Mutations in an antibody Fv modelled against a STAS/SEC14 domain-containing protein

The target, a STAS/SEC14 domain-containing protein from Erythrobacteraceae: MAITDRIVSARLNEEHGELHYRCGGLWDEHSIDELFDCLNRASEPLVRARKPIYALGDFTTAMPQVRATAEKIGAHLRNAKEFGLERMAIYGAPILMRMQYKRFAPDVNVEFFDTKGQALNWLREGR

The starting Fv, with heavy chain (HC) and light chain (LC) each numbered sequentially: VH: QVQLQQSGAELVRPGTSVKISCKASGYILTRLIIGWVKQRPGHGLEWIGDINPKDGLTNYNEKFKGKATLTADTSSSTAYMQLSSLTSEDSAVYFCATRNRLGEYWGQGTTLTVSS VL: DIQMTQSSSSFSVSLGDRTTITCKASEDILPYLAWFQQKPGNAPRLLISGASFLQTGVPSRFSGSGSGKDYTLSITSLQTEDVATYYCQQNAGSSSTFGGGTKLEIK

The predicted pose of the binder on its target:
Amino acid sequence: MAITDRIVSARLNEEHGELHYRCGGLWDEHSIDELFDCLNRASEPLVRARKPIYALGDFTTAMPQVRATAEKIGAHLRNAKEFGLERMAIYGAPILMRMQYKRFAPDVNVEFFDTKGQALNWLREGR
Amino acid sequence: QVQLQQSGAELVRPGTSVKISCKASGYILTRLIIGWVKQRPGHGLEWIGDINPKDGLTNYNEKFKGKATLTADTSSSTAYMQLSSLTSEDSAVYFCATRNRLGEYWGQGTTLTVSS
Amino acid sequence: DIQMTQSSSSFSVSLGDRTTITCKASEDILPYLAWFQQKPGNAPRLLISGASFLQTGVPSRFSGSGSGKDYTLSITSLQTEDVATYYCQQNAGSSSTFGGGTKLEIK
């Protein structure tokens, strides 16, 4: 079983101005750059337009990362906030991943949900 | 848009503490990350740290741990930096700053003079 | 901490010339590099974020480039108002750092 197999995909939902992404597996401080590049490329139209970014993360296969990788994730999220990330709704994350996110990414407006529907409702609230 | 207004210049004695304020207007403080920067003449810019006022969590430059303490009061829309155990090396201009998708905003600077 | 080195502390350039200012990081920081302009008595002004993303209101004669550890701020057709000190800043690590600055002067 390859639970540590890295997956990342991202797409822009133009109807709602949303970045929908999925990530999972075990990364390291070098390979995590591929995840960031995927997210940055997908969000580029919104960044160029200086529009707010509303992100929906599918973390159903996500797992805790080693400290160095978690710190790079935190830095990426801080930068994403500067480029317009307004909200991040994450669903399906294991409890340990939620705890790690809160420790290393305190700078972002991120919330965790059990279901995609709950995440989308929160992400779209107040337009 | 966002405006950051800092407290005025300070003249203090070595060994004391000072608290510099940074009042945000034009935006909700809890949606900002407030950074602090030191500038001594001839020494360029040094990042001190930042604070997320929503949860009070901070990141510090290791050089400034134990020297600087960052706090925020959401009810007054004000971030604070306390500098302790002051020496002449702490004499500088101190800035608060924040950045979002629309721009970057700096306070006017607070000059701190630690008398020798 | 990630160290940022600006090897040139000052340049003398002629009006209308093209100039470049370089910045080297101690580790890979792409794209989390910013360029600032600062004139005496003023707060720094953000020119470029994300290595190459020009900020609103900044003249198009400014541009940024680079990857990995090596980054460049380019100014074409230098104007008198471009006389300033320029700093790079990284935001890739858990703490941020500035380069030492490069002062741009008119010959």

All structures and binding effects described here come from computation, not measurement.

1. Bearing LC S49G, the binder is predicted to bind less strongly than the starting design. LC Ser49, a framework residue, rests against target Phe83, whereas the glycine variant cannot be placed reliably on the target. Losing even this small side chain may leave the aromatic ring without support. The starting design remains the baseline.

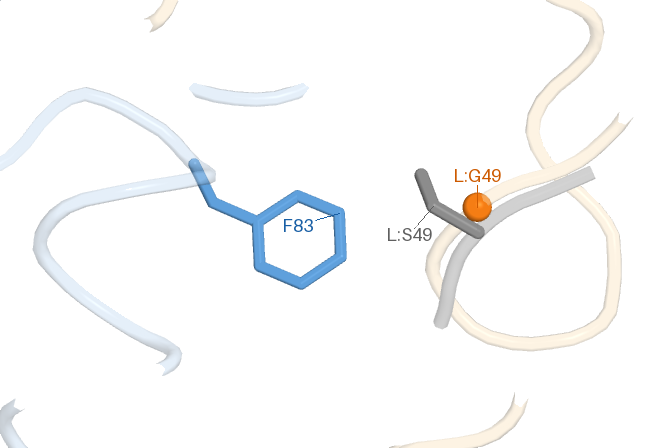
LC S49G beside target Phe83, with the old side chain gray, the new one orange and target residues blue, as in all the close-ups. Dashes in these pictures mark polar contacts in a single prediction; some don't hold up in repeat predictions, and the text doesn't count them.

2. With LC Q55E, predicted binding is tighter. LC Gln55 in CDR-L2 only grazes target Arg50, while glutamate forms a salt bridge with it. The two side chains are nearly the same shape, so the new charge pairing is the likely benefit here. This variant becomes the baseline.

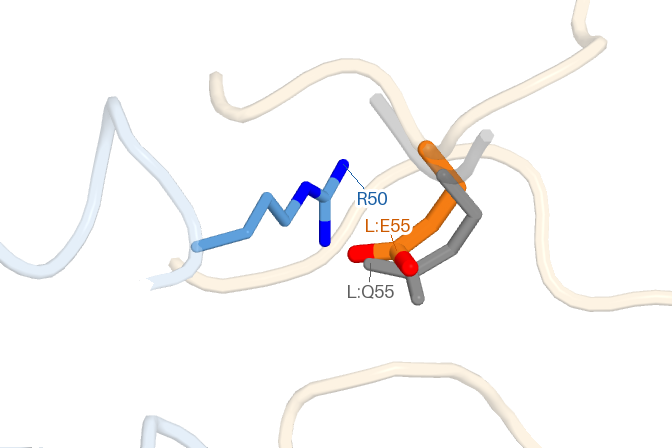
LC Q55E beside target Arg50.

3. The HC R101H variant is predicted to engage the target far less strongly than the baseline. HC Arg101 in CDR-H3 hydrogen-bonds to the backbone of target Arg50, lies against target Pro52 and Gly84, and forms a salt bridge with target Glu86. Its main chain also bonds to that of target Glu82. Histidine, shorter and mostly uncharged, probably cannot span this site. It yields no dependable binding geometry and is discarded.

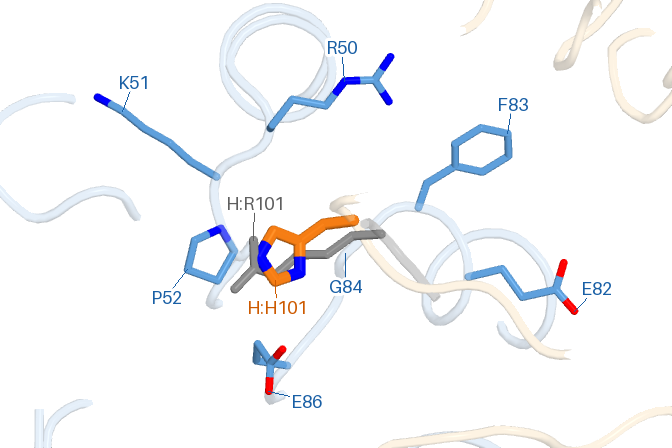
HC R101H among target Arg50, Pro52, Glu82, Gly84 and Glu86.

4. As a result of HC N52D/LC G93S, predicted affinity rises. HC Asn52 in CDR-H2 merely brushes target Pro106 and Asp107. Aspartate forms a salt bridge with target Lys81, though it also sits near the like charge of Asp107. LC residue 93 skims target Ala75 both before and after, and HC Ile33 gains packing against target Arg78. The bridge is a plausible cause, but neither mutation is tested alone. Both enter the baseline.

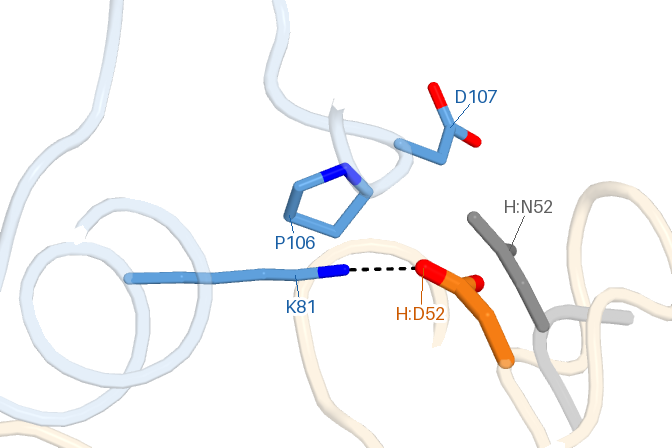
HC N52D with target Lys81, Pro106 and Asp107.

5. Against the baseline, HC R31G/LC E55D is predicted to make a far poorer binder. HC Arg31 in CDR-H1 has a salt bridge with target Glu86 and a main-chain hydrogen bond to target Lys81, while LC Glu55 pairs with target Arg50. Glycine removes one charge and aspartate shortens the reach of the other. Either could explain why no convincing complex emerges, and neither is kept.

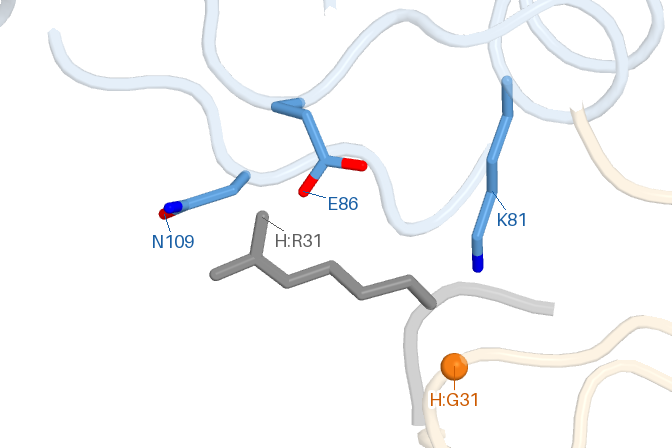
HC R31G with target Lys81, Glu86 and Asn109.

6. Once HC R101A is introduced, the predicted interaction weakens sharply and the binder's position becomes uncertain. Alanine could in principle keep the arginine's main-chain bonds to target Arg50 and Glu82. It cannot reach the Arg50 backbone with its side chain or cover target Lys51, Pro52 and Gly84, which suggests that the long side chain itself matters. HC Arg101 stays.

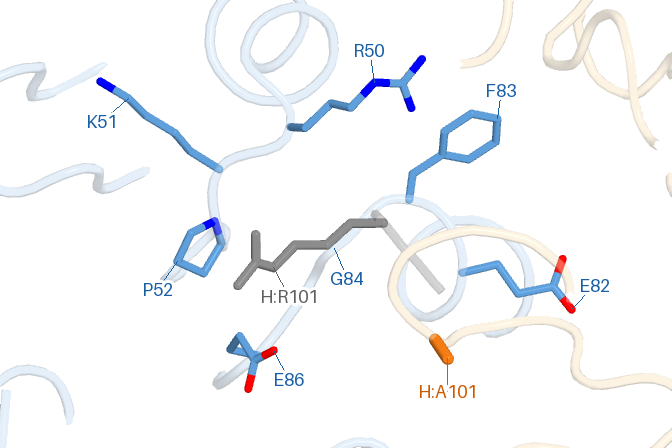
HC R101A laid onto the earlier design's pose, near target Arg50, Lys51, Pro52, Glu82 and Gly84.

7. Bearing HC L57H, the binder is predicted to bind more strongly. HC Leu57 in CDR-H2 makes only glancing contact with target Ala105, whereas histidine packs against target Pro106. Flat aromatic rings often sit well on proline, which may account for the gain. The mutation joins the baseline, although HC Arg99 now lies near the like charge of target Arg50.

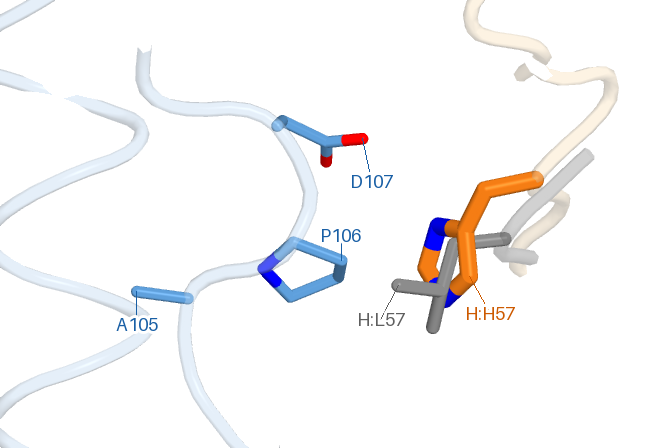
HC L57H with target Ala105, Pro106 and Asp107.

8. With LC L30E, predicted binding is looser. Neither leucine nor glutamate at this CDR-L1 position contacts the target consistently, and the one change elsewhere is that HC Arg99 is no longer close to target Arg50. The contacts do not explain the loss. Leucine is retained.

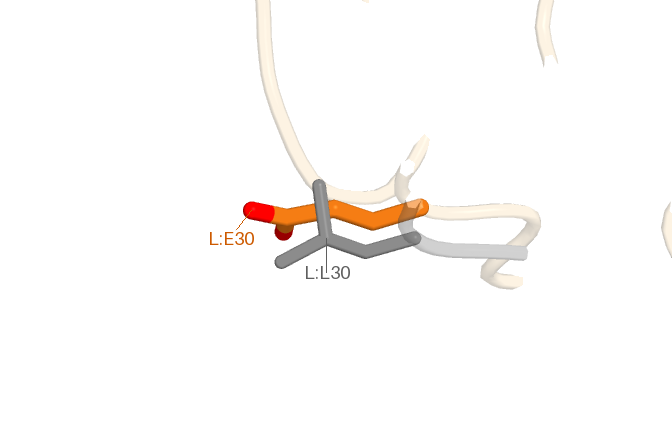
LC L30E, with no target residue near enough to be drawn.

9. The HC K54R/LC L30E variant is predicted to engage the target much less strongly than the baseline, and has no well-defined bound position. HC Lys54 in CDR-H2 lies at the edge of target Pro106 and Asp107, while LC Leu30 has no lasting contact. Because LC L30E alone costs less, the bulkier arginine tip may add to the damage, though such marginal contacts do not show how. Both mutations are dropped.

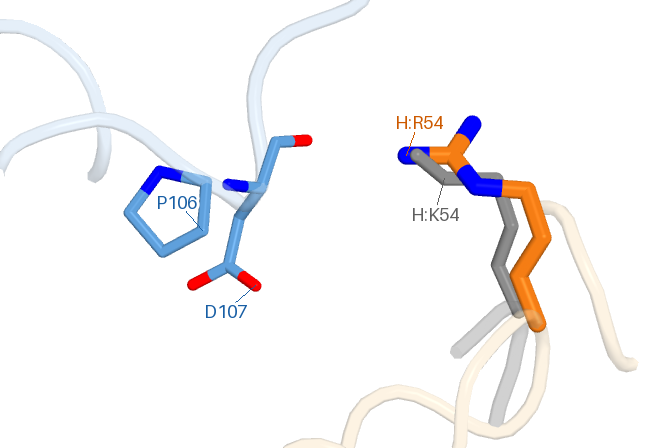
HC K54R laid onto the earlier design's pose, beside target Pro106 and Asp107.

10. As a result of LC T56Q/LC S93I, predicted affinity is essentially neither gained nor lost. Old and new side chains alike just graze the target, LC residue 56 at Arg50 and LC residue 93 at Ala75. These peripheral positions seem to have room for larger side chains without profiting from them. The baseline stands.

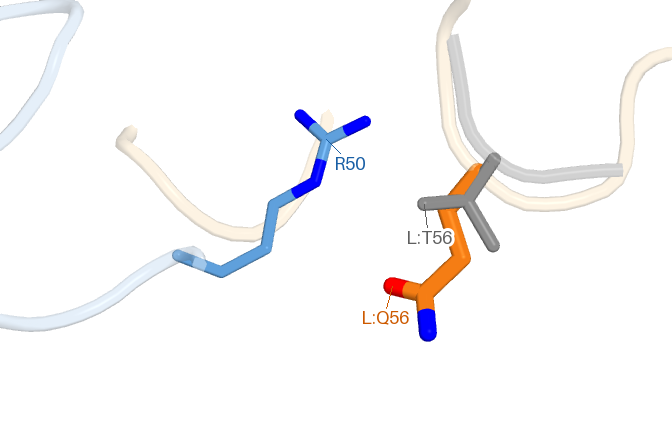
LC T56Q beside target Arg50.

11. Against the baseline, HC R101P/LC F53R is predicted to leave a much poorer binder, with no credible placement on the target. Proline removes the arginine side chain and the backbone NH, and constrains a loop whose main chain bonds to target Glu82. In CDR-L2, LC Phe53 packs against target Val47 and Arg48, so arginine there would exchange an aromatic face for a positive charge beside another. Either change could be harmful, and both are rejected.

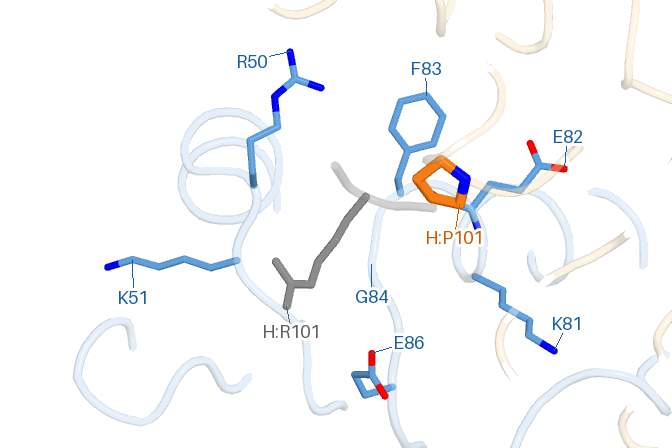
HC R101P laid onto the earlier design's pose, near target Arg50, Lys51, Glu82 and Gly84.

12. Once LC Y32L/LC S93A is introduced, the predicted interaction weakens greatly and no reliable complex forms. LC Tyr32 in CDR-L1 hydrogen-bonds to target His76 and packs against both it and target Asn79. Leucine offers neither the ring nor the hydroxyl. Since LC Ser93 only skims target Ala75, the tyrosine is the likelier loss, though the pair cannot be separated. The baseline is unchanged.

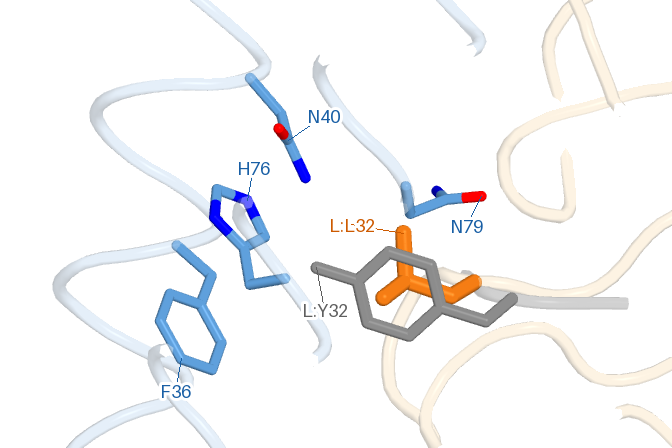
LC Y32L with target Phe36, Asn40, His76 and Asn79.

13. Bearing HC R99L/HC R101E, the binder is predicted to bind far less strongly and cannot be docked with confidence. HC Arg99 in CDR-H3 packs against target Phe83 while lying near target Arg50. Leucine would relieve that like-charge approach, but glutamate at HC 101 puts a shorter, negative side chain near target Glu82 and Glu86. The result fits the other replacements of HC Arg101 and says little about HC 99 alone. Both arginines stay.

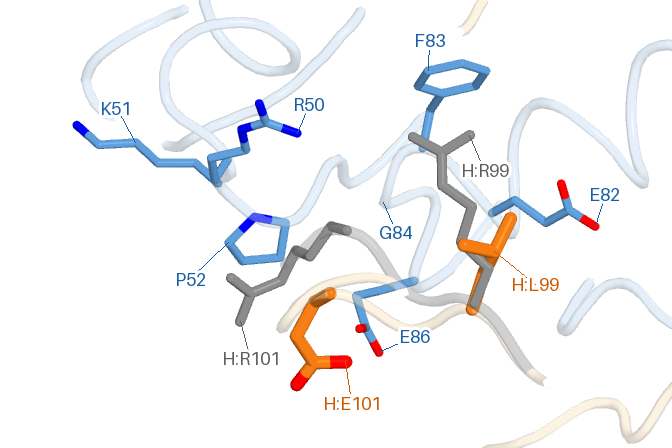
HC R99L/HC R101E laid onto the earlier design's pose, near target Arg50, Glu82, Phe83 and Glu86.

14. With HC D52N/LC E55R, predicted binding is about as tight as the baseline's. In the current baseline model, HC Asp52 packs against the like-charged target Asp107, and asparagine keeps that packing while adding a hydrogen bond. LC residue 55 trades its salt bridge with target Arg50 for one with target Glu82. HC Arg99 leaves target Arg50 and Phe83 to pair with Glu82, and HC Arg101 regains its bridge to target Glu86. The rearranged pairings appear to offset what is lost. The variant is not adopted.

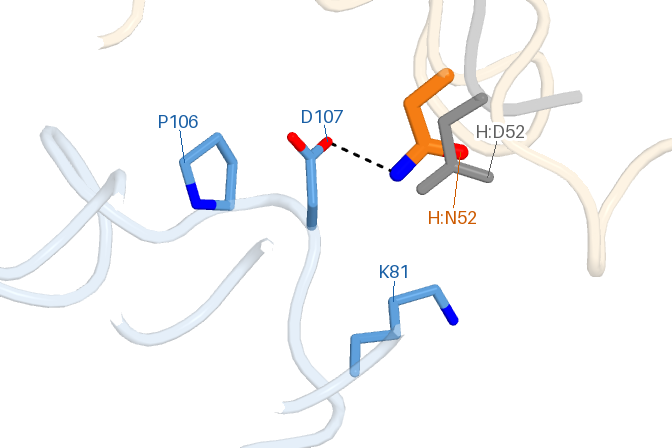
HC D52N with target Lys81, Pro106 and Asp107.

15. The LC P31Q/LC A92E variant is predicted to engage the target far less strongly than the baseline, leaving its bound position unresolved. LC Pro31 lightly touches target Asn40, as LC Ala92 does target Ala75. Such faint contacts do not explain the loss, although removing proline might loosen CDR-L1 and glutamate might crowd CDR-L3. Neither mutation is kept.

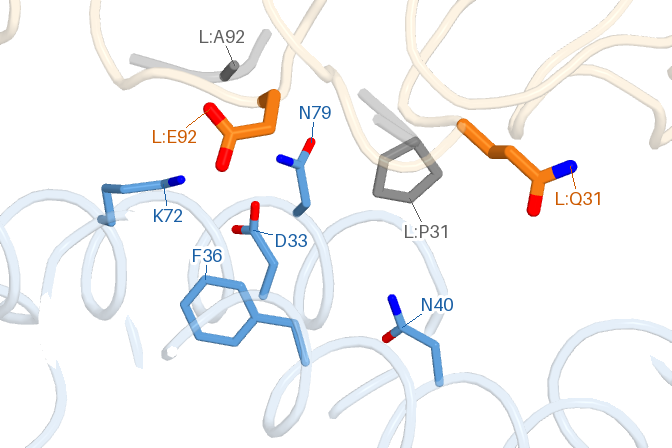
LC P31Q/LC A92E with target Asp33, Phe36, Asn40, Lys72 and Asn79.

16. As a result of LC Y32F/LC E55V, much predicted affinity is lost, along with any trustworthy binding geometry. Phenylalanine keeps the ring that lies against target His76 and Asn79 but lacks the hydroxyl that bonds to His76. Valine cannot form a salt bridge with target Arg50. Either polar loss could be responsible, so the hydroxyl is not shown to be essential. The baseline is retained.

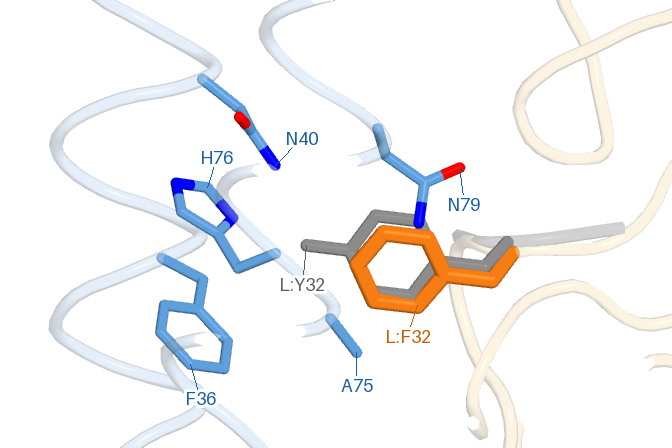
LC Y32F laid onto the earlier design's pose, near target Phe36, His76 and Asn79.

17. Against the baseline, HC I33T/LC N91S is predicted to make a better binder. HC Ile33 in CDR-H1 packs against target Asp107, whereas threonine hydrogen-bonds to target Lys81. In CDR-L3, serine keeps the main-chain bond from LC residue 91 to target Asn79 and adds a side-chain bond to it. HC Arg99 also gains packing against target Glu82. Small hydroxyl side chains seem to suit these polar partners, though the credit cannot be divided. Both mutations are carried forward.

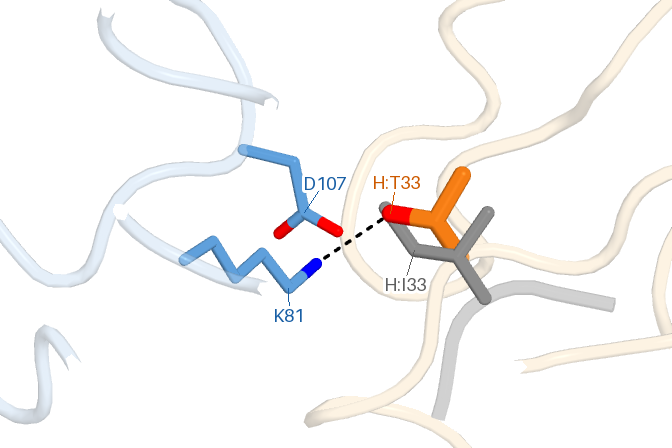
HC I33T with target Lys81 and Asp107.

The best design overall carries HC I33T/N52D/L57H and LC Q55E/N91S/G93S. It is predicted to bind far better than the starting design, with moderate confidence in the modelled interface.

Its sequence: VH: QVQLQQSGAELVRPGTSVKISCKASGYILTRLTIGWVKQRPGHGLEWIGDIDPKDGHTNYNEKFKGKATLTADTSSSTAYMQLSSLTSEDSAVYFCATRNRLGEYWGQGTTLTVSS VL: DIQMTQSSSSFSVSLGDRTTITCKASEDILPYLAWFQQKPGNAPRLLISGASFLETGVPSRFSGSGSGKDYTLSITSLQTEDVATYYCQQSASSSSTFGGGTKLEIK

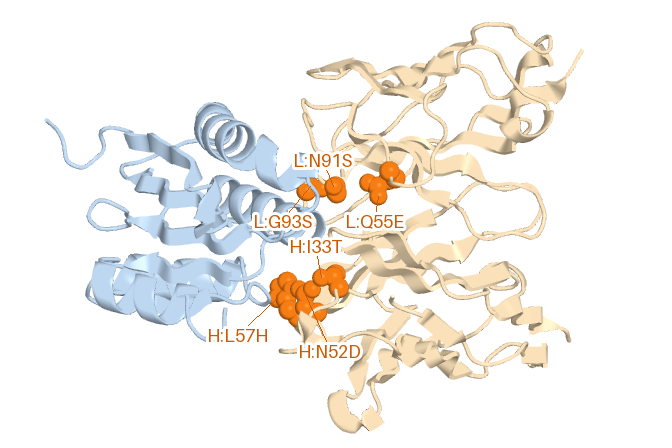
The whole final complex, with the target pale blue, the binder pale orange and side chains that differ from the start as orange spheres.

The predictions favor a binder that meets this charged surface with well-placed polar groups. Arginine at HC 101 has the strongest support, reaching the target Arg50 backbone and lying across target Pro52 and Gly84. In the final model, HC Arg31 and HC Arg99 pair with target Glu86 and Glu82, while HC Asp52 and LC Glu55 pair with target Lys81 and Arg50. Those binder acids are not the only option, since HC Asn52 with LC Arg55 is predicted to do about as well.

Around these charges, the models favor small hydroxyl side chains at HC 33 and LC 91, facing target Lys81 and Asn79, and serine at LC 49 against target Phe83. Rings suit the other contacts: HC His57 on target Pro106, LC Tyr32 by target His76 and Asn79, and LC Phe53 on target Glu44 and Arg48. LC 56 and LC 93 appear more permissive.

The predictions argue against replacing HC Arg101, and against glycine at LC 49 or glutamate at LC 30. Evidence from paired mutations also cautions against changing HC Arg31, LC Tyr32 or LC Phe53, and against shortening LC 55. Sparse contact does not make a position safe to change, as the predicted losses from pairs involving HC Lys54, LC Pro31 and LC Ala92 suggest.